# Side-chain replacements in a minibinder against an EthD family reductase

The target is an EthD family reductase from Polyangium.

Target sequence: MYRVTILYPHAEGKRFDLDYYVQKHVPMVRALLGPFGLRSAEVAEGLPRNGAPPPFVVIASMTFDSLEDFQRGMAQHGRQINEDLPSYTDMKPTFQVSRIL

Starting binder sequence: MRSLEEYLAEAREIKEIPDFEERARRFIALVDRLKREYGPDENSFEAWFFEQMGPNARLLLATPDPDREELLDFLINFTADVLAVMIEEAAQ

A model of the two together, with the target as the first chain:
């Protein structure tokens, strides 16, 4: 099984609308990628340390049966998913693919 | 400036390179060019996508991993699929 992790790095002056992300964006992603073998999607809010902001304000994780499923889903729906980005953030996420041991 | 069709053909040629390090280096060069030519709109999915491919492939070169062949093939196949969709939409 494979994990796709989306990381939103903290940056001074950038916004992240967590309520929209959890209530609107992630449900849309689940609906679009569900037919492509998405098994789970989880959202974690970064916690401050000693009053300092976290390195990542949000970490989202998706689990897929195969990398090919994720590939096909994103090739088909990646534009729609990305077009929603400005609705909740002006941050530029990164992603990483991992094998779950 | 190369056409999307020429980029897709190049991605498919790169996939057939038997040497892992050469295949990875050629793929990195390909996506770096795609980022420069099709990434001026930093808010587009395509700009974000091509920007992610280079660092992911560089990590595979830098870090021995028993799965690195599969992971590189995934990155190349993913890029080819994105290019194919871009070609289809440009034809409409």
């Amino acid at each position: 099984m494979y994990r796709v992790t989306i990381l939103y790095p903290h940056a001074e002056g950038k916004r992240f609308d967590l309520d929209y992300y959890v209530q609107k964006h992630v449900p849309m992603v689940r609906a679009l990628l569900g037919p492509f073998g998405l098994r789970s999607a989880e959202v974690a809010e970064g916690l401050p340390r000693n009053g300092a902001p976290p390195p990542f304000v949000v970490i989202a994780s998706m689990t897929f049966d195969s990398l090919e499923d994720f590939q096909r889903g994103m090739a088909q729906h990646g534009r729609q998913i990305n077009e929603d980005l400005p609705s909740y953030t002006d941050m530029k996420p990164t992603f990483q693919v991992s094998r779950i041991l | 400036m190369r056409s999307l069709e020429e980029y897709l053909a190049e991605a498919r040629e790169i996939k057939e390179i038997p040497d892992f390090e050469e295949r990875a280096r050629r793929f990195i060069a390909l996506v770096d060019r795609l980022k420069r030519e099709y990434g001026p709109d930093e808010n587009s999915f395509e700009a974000w996508f091509f920007e992610q491919m280079g660092p992911n492939a560089r990590l595979l070169l830098a870090t021995p991993d028993p799965d690195r062949e599969e992971l590189l093939d995934f990155l190349i196949n993913f890029t080819a699929d994105v290019l194919a969709v871009m070609i289809e939409e440009a034809a409409q």

All structures and outcomes described here are computed predictions, and none has been measured.

## The helical contact face

The first mutant alters the binder by N43F/E70F/F74A, and its predicted grip on the target loosens. In the starting design, binder Phe74 rests against target Leu67, Phe70, Gln71 and Val97. Binder Glu70 hydrogen-bonds to target Tyr2, and the backbone of binder Asn43 to target Asn82. The mutant cannot be placed reliably on the target. Removing the ring at 74 from a largely hydrophobic patch is a plausible cause, but the replacements cannot be separated.

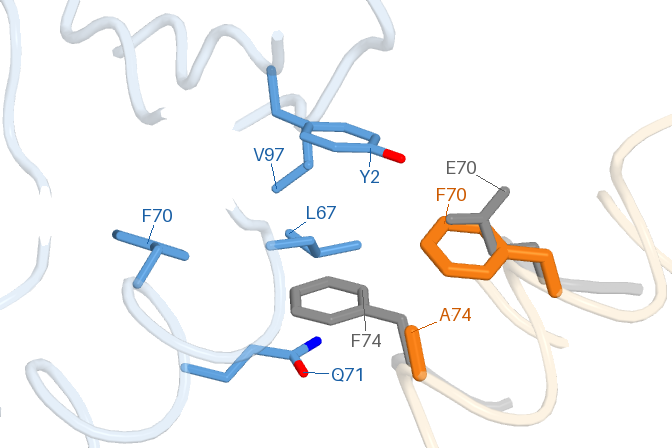
Binder F74A and E70F beside target Tyr2, Leu67, Phe70, Gln71 and Val97, with old side chains gray, new ones orange and target residues blue. Here and below, any dashes link polar atoms that lie close in one sampled model; some don't hold up in repeat predictions, and the text doesn't count them.

The computed effect of W48L/F74P/E89W on binding is strongly unfavorable, and no dependable complex emerges. Binder Trp48 normally lies against target Phe95 and hydrogen-bonds to the backbone of target Pro93, while binder Glu89 forms a salt bridge with target Arg79. The new side chains can reproduce neither polar interaction, and proline at 74 may also distort helix 4.

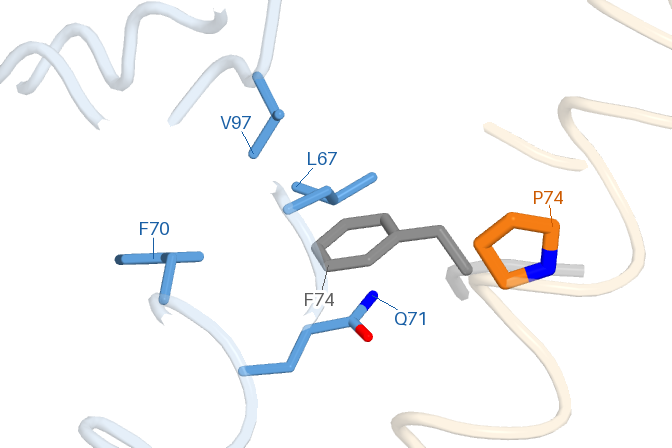
Binder F74P beside target Leu67, Phe70, Gln71 and Val97.

The next mutant, F45W/F74Y/V82S, is modelled as a much looser binder than the starting design, which is retained. Originally, binder Phe45 covers target Gly78, Arg79 and Asn82, and binder Val82 meets target Ala75. The mutant's binding mode is uncertain, so added bulk at 45 and new hydroxyls at 74 and 82 all remain possible causes.

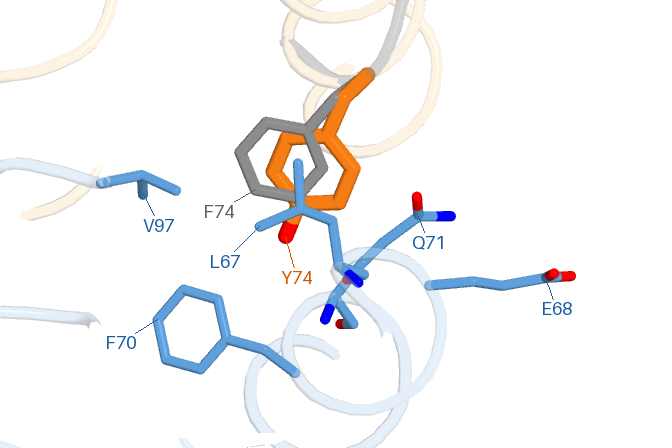
Binder F74Y, overlaid on the earlier design's pose, with target Leu67, Glu68, Phe70, Gln71 and Val97.

## The target strand, the Arg79 region and the binder loops

For N56Q/M86R, predicted binding is higher, and both replacements are carried forward. Binder Asn56 only grazes target Phe95, whereas the longer glutamine hydrogen-bonds to its backbone. Binder Met86 has no stable partner, but Arg86 lies against target Arg79 despite their shared positive charge. Binder Gln52 also gains a hydrogen bond to target Thr94. Better bonding along the target strand may contribute, although neither replacement is tested alone.

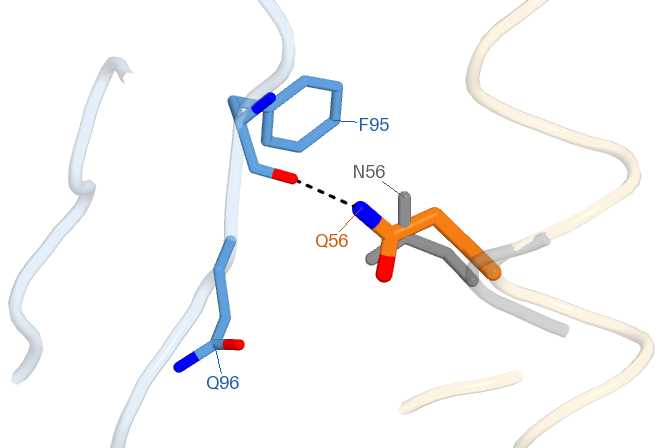
Binder N56Q beside target Phe95 and Gln96.

Applied to this binder, N43W/F78L is predicted to be detrimental and is set aside. Binder Trp43 keeps the backbone bond to target Asn82 and adds contacts with target Leu85, Asp90 and Lys92. Binder Phe78 spans target Phe70, Gln71 and Met74, of which leucine reaches only Gln71. The lost hydrophobic packing may outweigh anything the tryptophan offers.

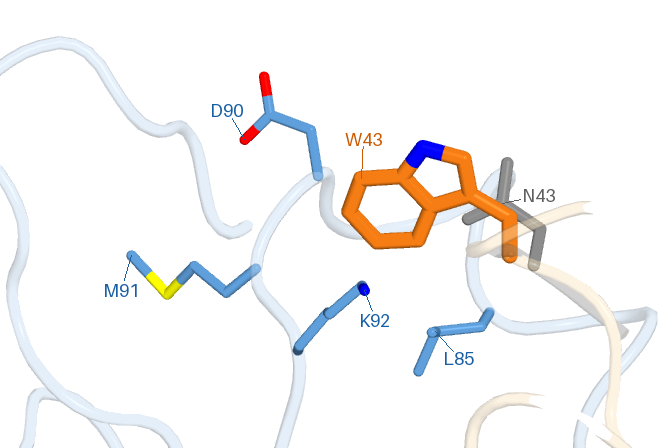
Binder N43W beside target Leu85, Asp90, Met91 and Lys92.

Next to the best design so far, the D65G mutant is expected to bind better, and it is adopted. Neither residue at this binder loop position touches the target consistently, so contacts do not explain the gain. Glycine may simply let the loop turn more easily.

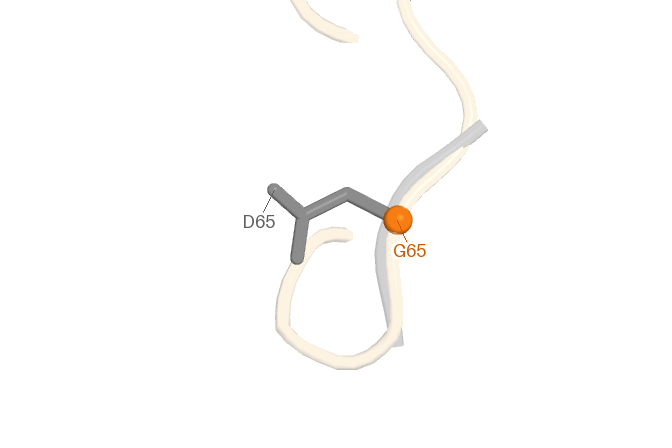
The D65G replacement in a binder loop.

When the binder is altered by F45T, its modelled grip loosens sharply. Threonine still touches target Asn82 but gives up Gly78 and Arg79. Binder Asn43 also loses its backbone bond to target Asn82, and binder Phe78 its contact with target Phe70. The broad ring of Phe45, which is retained, thus appears to seat the binder on this target helix in a way that a small polar side chain cannot.

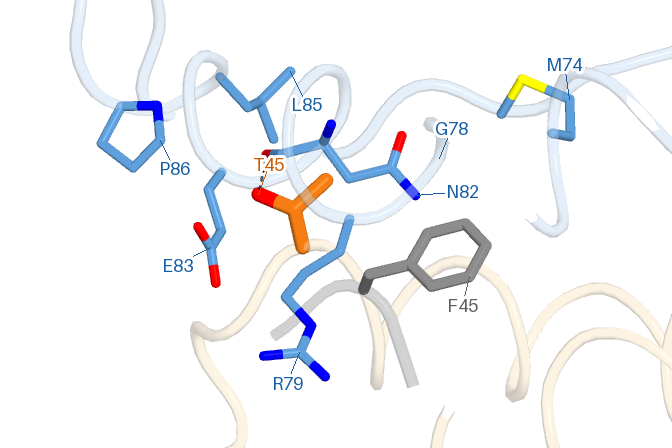
Binder F45T among target residues including Met74, Gly78, Arg79 and Asn82.

The predicted effect of T63N/D81A on binding is unfavorable, and the pair is not kept. Binder position 63 has no lasting target contact before or after. Binder Asp81 rests against and hydrogen-bonds to target Gln71, whereas alanine only brushes target Ala75. That loss could matter in this setting, but so could a change in the loop around 63.

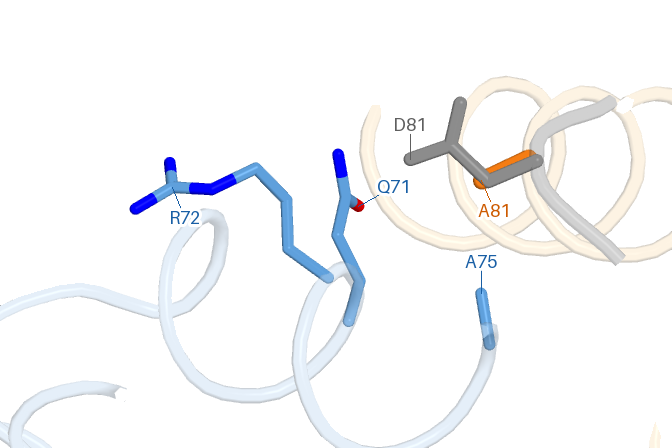
Binder D81A beside target Gln71, Arg72 and Ala75.

With Q56H/R86M, the binder is computed to be tighter than the best design so far and takes its place. Binder His56 preserves glutamine's hydrogen bond to the backbone of target Phe95 and adds packing against that residue. Restoring binder Met86 removes a like charge near target Arg79, along with most of the contact there. Either replacement could account for the gain.

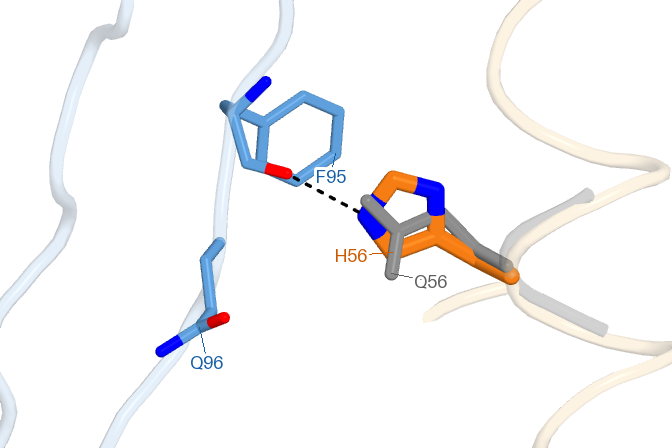
Binder Q56H beside target Phe95 and Gln96.

## Around target Phe70 and Phe95

For F74R/D81N, predicted binding is far lower, and the bound arrangement is unresolved. Arginine would bring a charge to the patch around target Leu67, Phe70 and Val97 that binder Phe74 occupies, while Asn81 might alter the bond to target Gln71. Every mutant lacking Phe74 has fared poorly, which suggests that this ring matters, although each carries other replacements too.

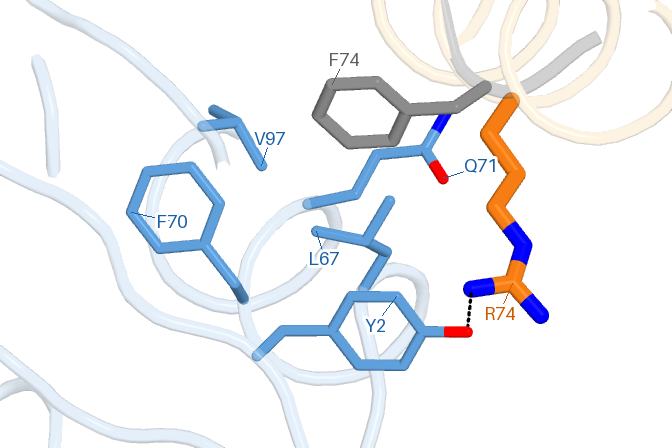
Binder F74R beside target Tyr2, Leu67, Phe70, Gln71 and Val97.

Applied to the best design so far, H56I is predicted to be highly detrimental. Isoleucine still contacts target Phe95, but its side chain cannot make histidine's hydrogen bond to the backbone there. Binder Phe74 also loses touch with target Phe70. Hydrophobic contact alone seems insufficient at 56, probably because the target strand's backbone needs a polar partner.

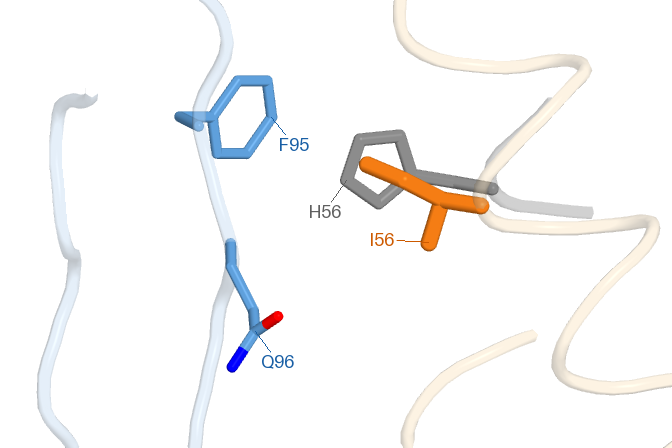
Binder H56I beside target Phe95 and Gln96.

Compared with the best design so far, the E16A/R26A/M53N mutant is expected to bind much worse, and its position on the target is uncertain. Binder Met53 lies against target Phe95, a nonpolar contact for which the shorter, polar asparagine is probably ill suited. Binder Glu16 and Arg26 have no regular target partners, but replacing them could affect the binder's own fold.

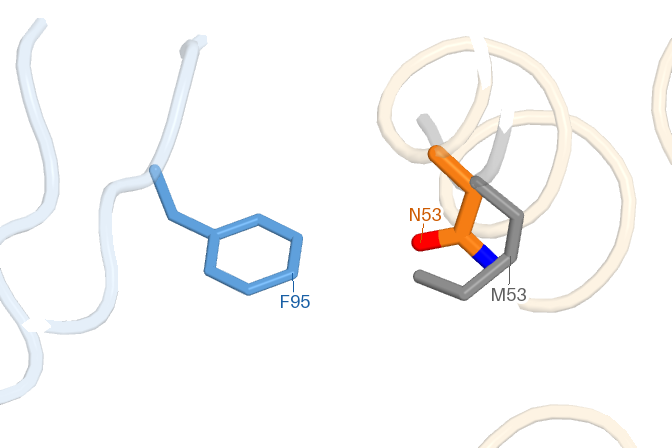
Binder M53N beside target Phe95.

## The loop at binder position 43 and helices 3 and 4

Altering the binder by N43W alone leaves its predicted grip about as it was, so Asn43 stays. The backbone bond to target Asn82 persists, and the indole adds contacts with target Leu85, Asp90, Met91 and Lys92 to no evident benefit. This points to F78L as the likelier liability in N43W/F78L, although that mutant has a different parent.

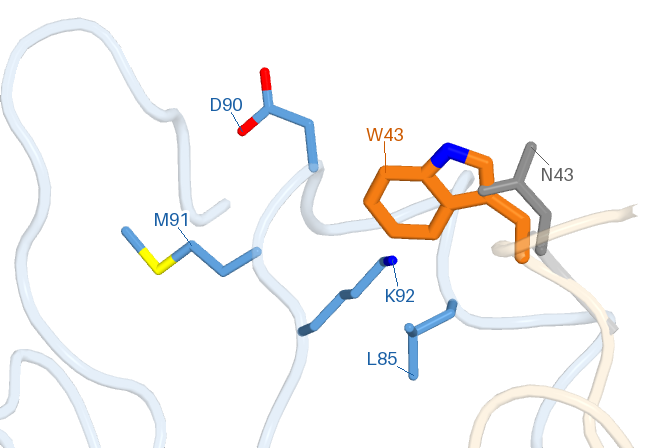
Binder N43W with target Leu85, Asp90, Met91 and Lys92.

The modelled effect of N43W/M53A is strongly unfavorable. Binder Trp43 keeps the backbone bond and touches target Leu85, Pro86 and Asp90, and binder Glu51 gains a salt bridge with target Lys92. Binder Ala53, however, no longer reaches target Phe95. Because N43W alone is neutral in the same parent, losing the methionine's packing is the likely cause.

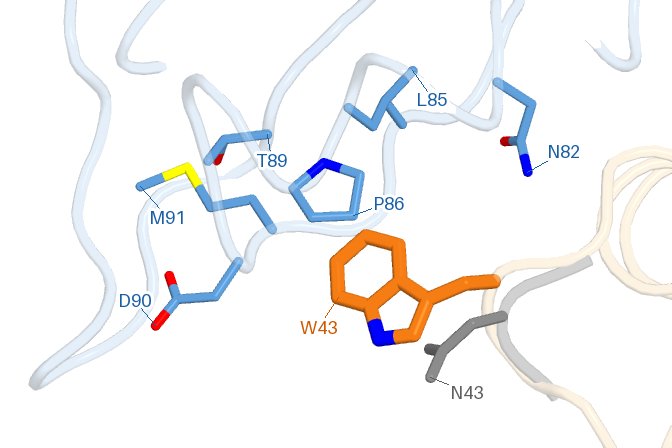
Binder N43W with target Asn82, Leu85, Pro86, Thr89, Asp90 and Met91.

The P55E/D81A/M86R mutant is predicted to be a tighter binder than the best design so far, and all three replacements are kept. Where binder Met86 only skims target Arg79, Arg86 lies against it, like charge notwithstanding, and hydrogen-bonds to the backbone of target Ala75. Binder Ala81 gives up the bond to target Gln71, but binder Phe74 gains a backbone bond to that residue and contact with target Phe95. The salt bridge from binder Asp67 to target Arg99 and the bond from binder Glu70 to target Tyr2 are lost.

Binder position 55 has no stable target contact either way, though removing proline may steady helix 3. No single replacement can be credited, but Asp81 is evidently dispensable in this combination.

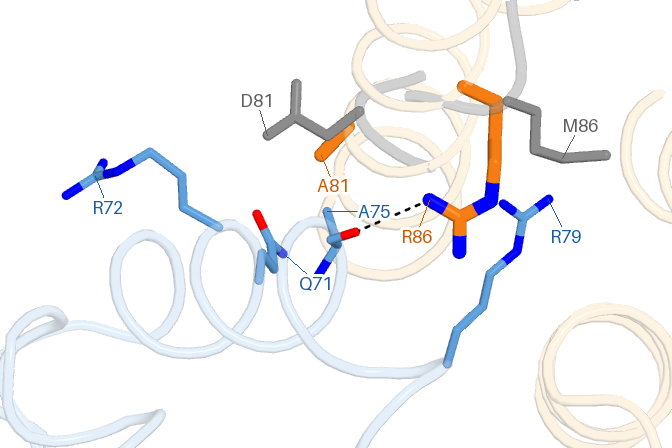
Binder D81A and M86R beside target Gln71, Arg72, Ala75 and Arg79.

For K35R/N43W/H56Q, computed binding is about steady, and the replacements are not adopted. Binder position 35 makes no consistent target contact, and Trp43 again keeps the backbone bond while touching target Leu85, Asp90 and Lys92. Binder Gln56 loses histidine's packing against target Phe95 but preserves the hydrogen bond, consistent with that bond being the more important feature.

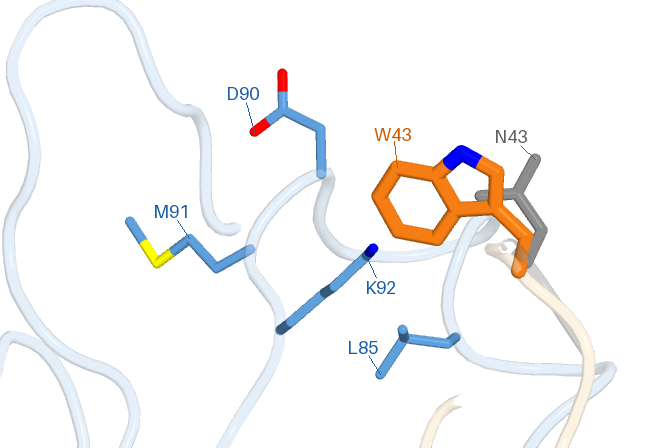
Binder N43W near target Leu85, Asp90, Met91 and Lys92.

## The interface as a whole

The best design overall carries P55E/N56H/D65G/D81A/M86R and is predicted to bind far better than the starting design, with a confidently modelled interface.

Final binder sequence: MRSLEEYLAEAREIKEIPDFEERARRFIALVDRLKREYGPDENSFEAWFFEQMGEHARLLLATPGPDREELLDFLINFTAAVLAVRIEEAAQ

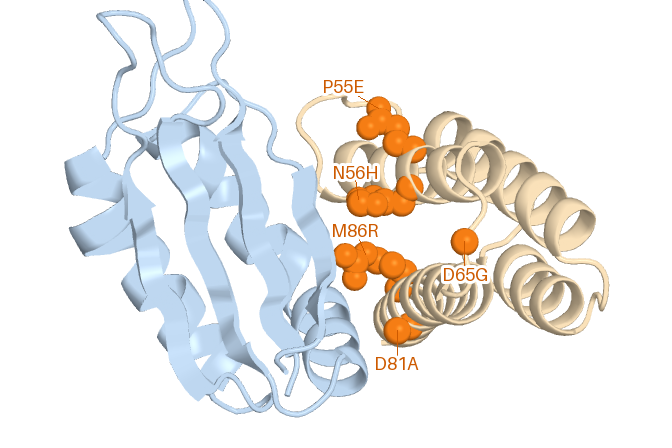
The final complex, with the target pale blue, the binder pale orange and side chains that differ from the start as orange spheres.

The predictions favor large hydrophobic side chains at the center of the interface. Binder Phe45 covers target Gly78, Arg79 and Asn82, binder Met53 meets target Phe95, and binder Phe74 and Phe78 fill the patch around target Phe70. The evidence is most direct for positions 45 and 53. Along the target strand, the predictions favor histidine or glutamine at binder position 56, hydrogen-bonded to the backbone of target Phe95, with binder Trp48 and Gln52 bonded to target Pro93 and Thr94.

The favored design also pairs binder Glu46 and Glu89 with target Arg79, and binder Glu70 with target Arg99. In the binder, Gly65 is favored on its own, whereas Glu55, Ala81 and Arg86 are supported only in combination. The predictions argue against shrinking binder residues 45, 53 and probably 78, against a purely nonpolar side chain at 56 and, less directly, against replacing Phe74. Extra contact from tryptophan at binder position 43 brings no predicted advantage.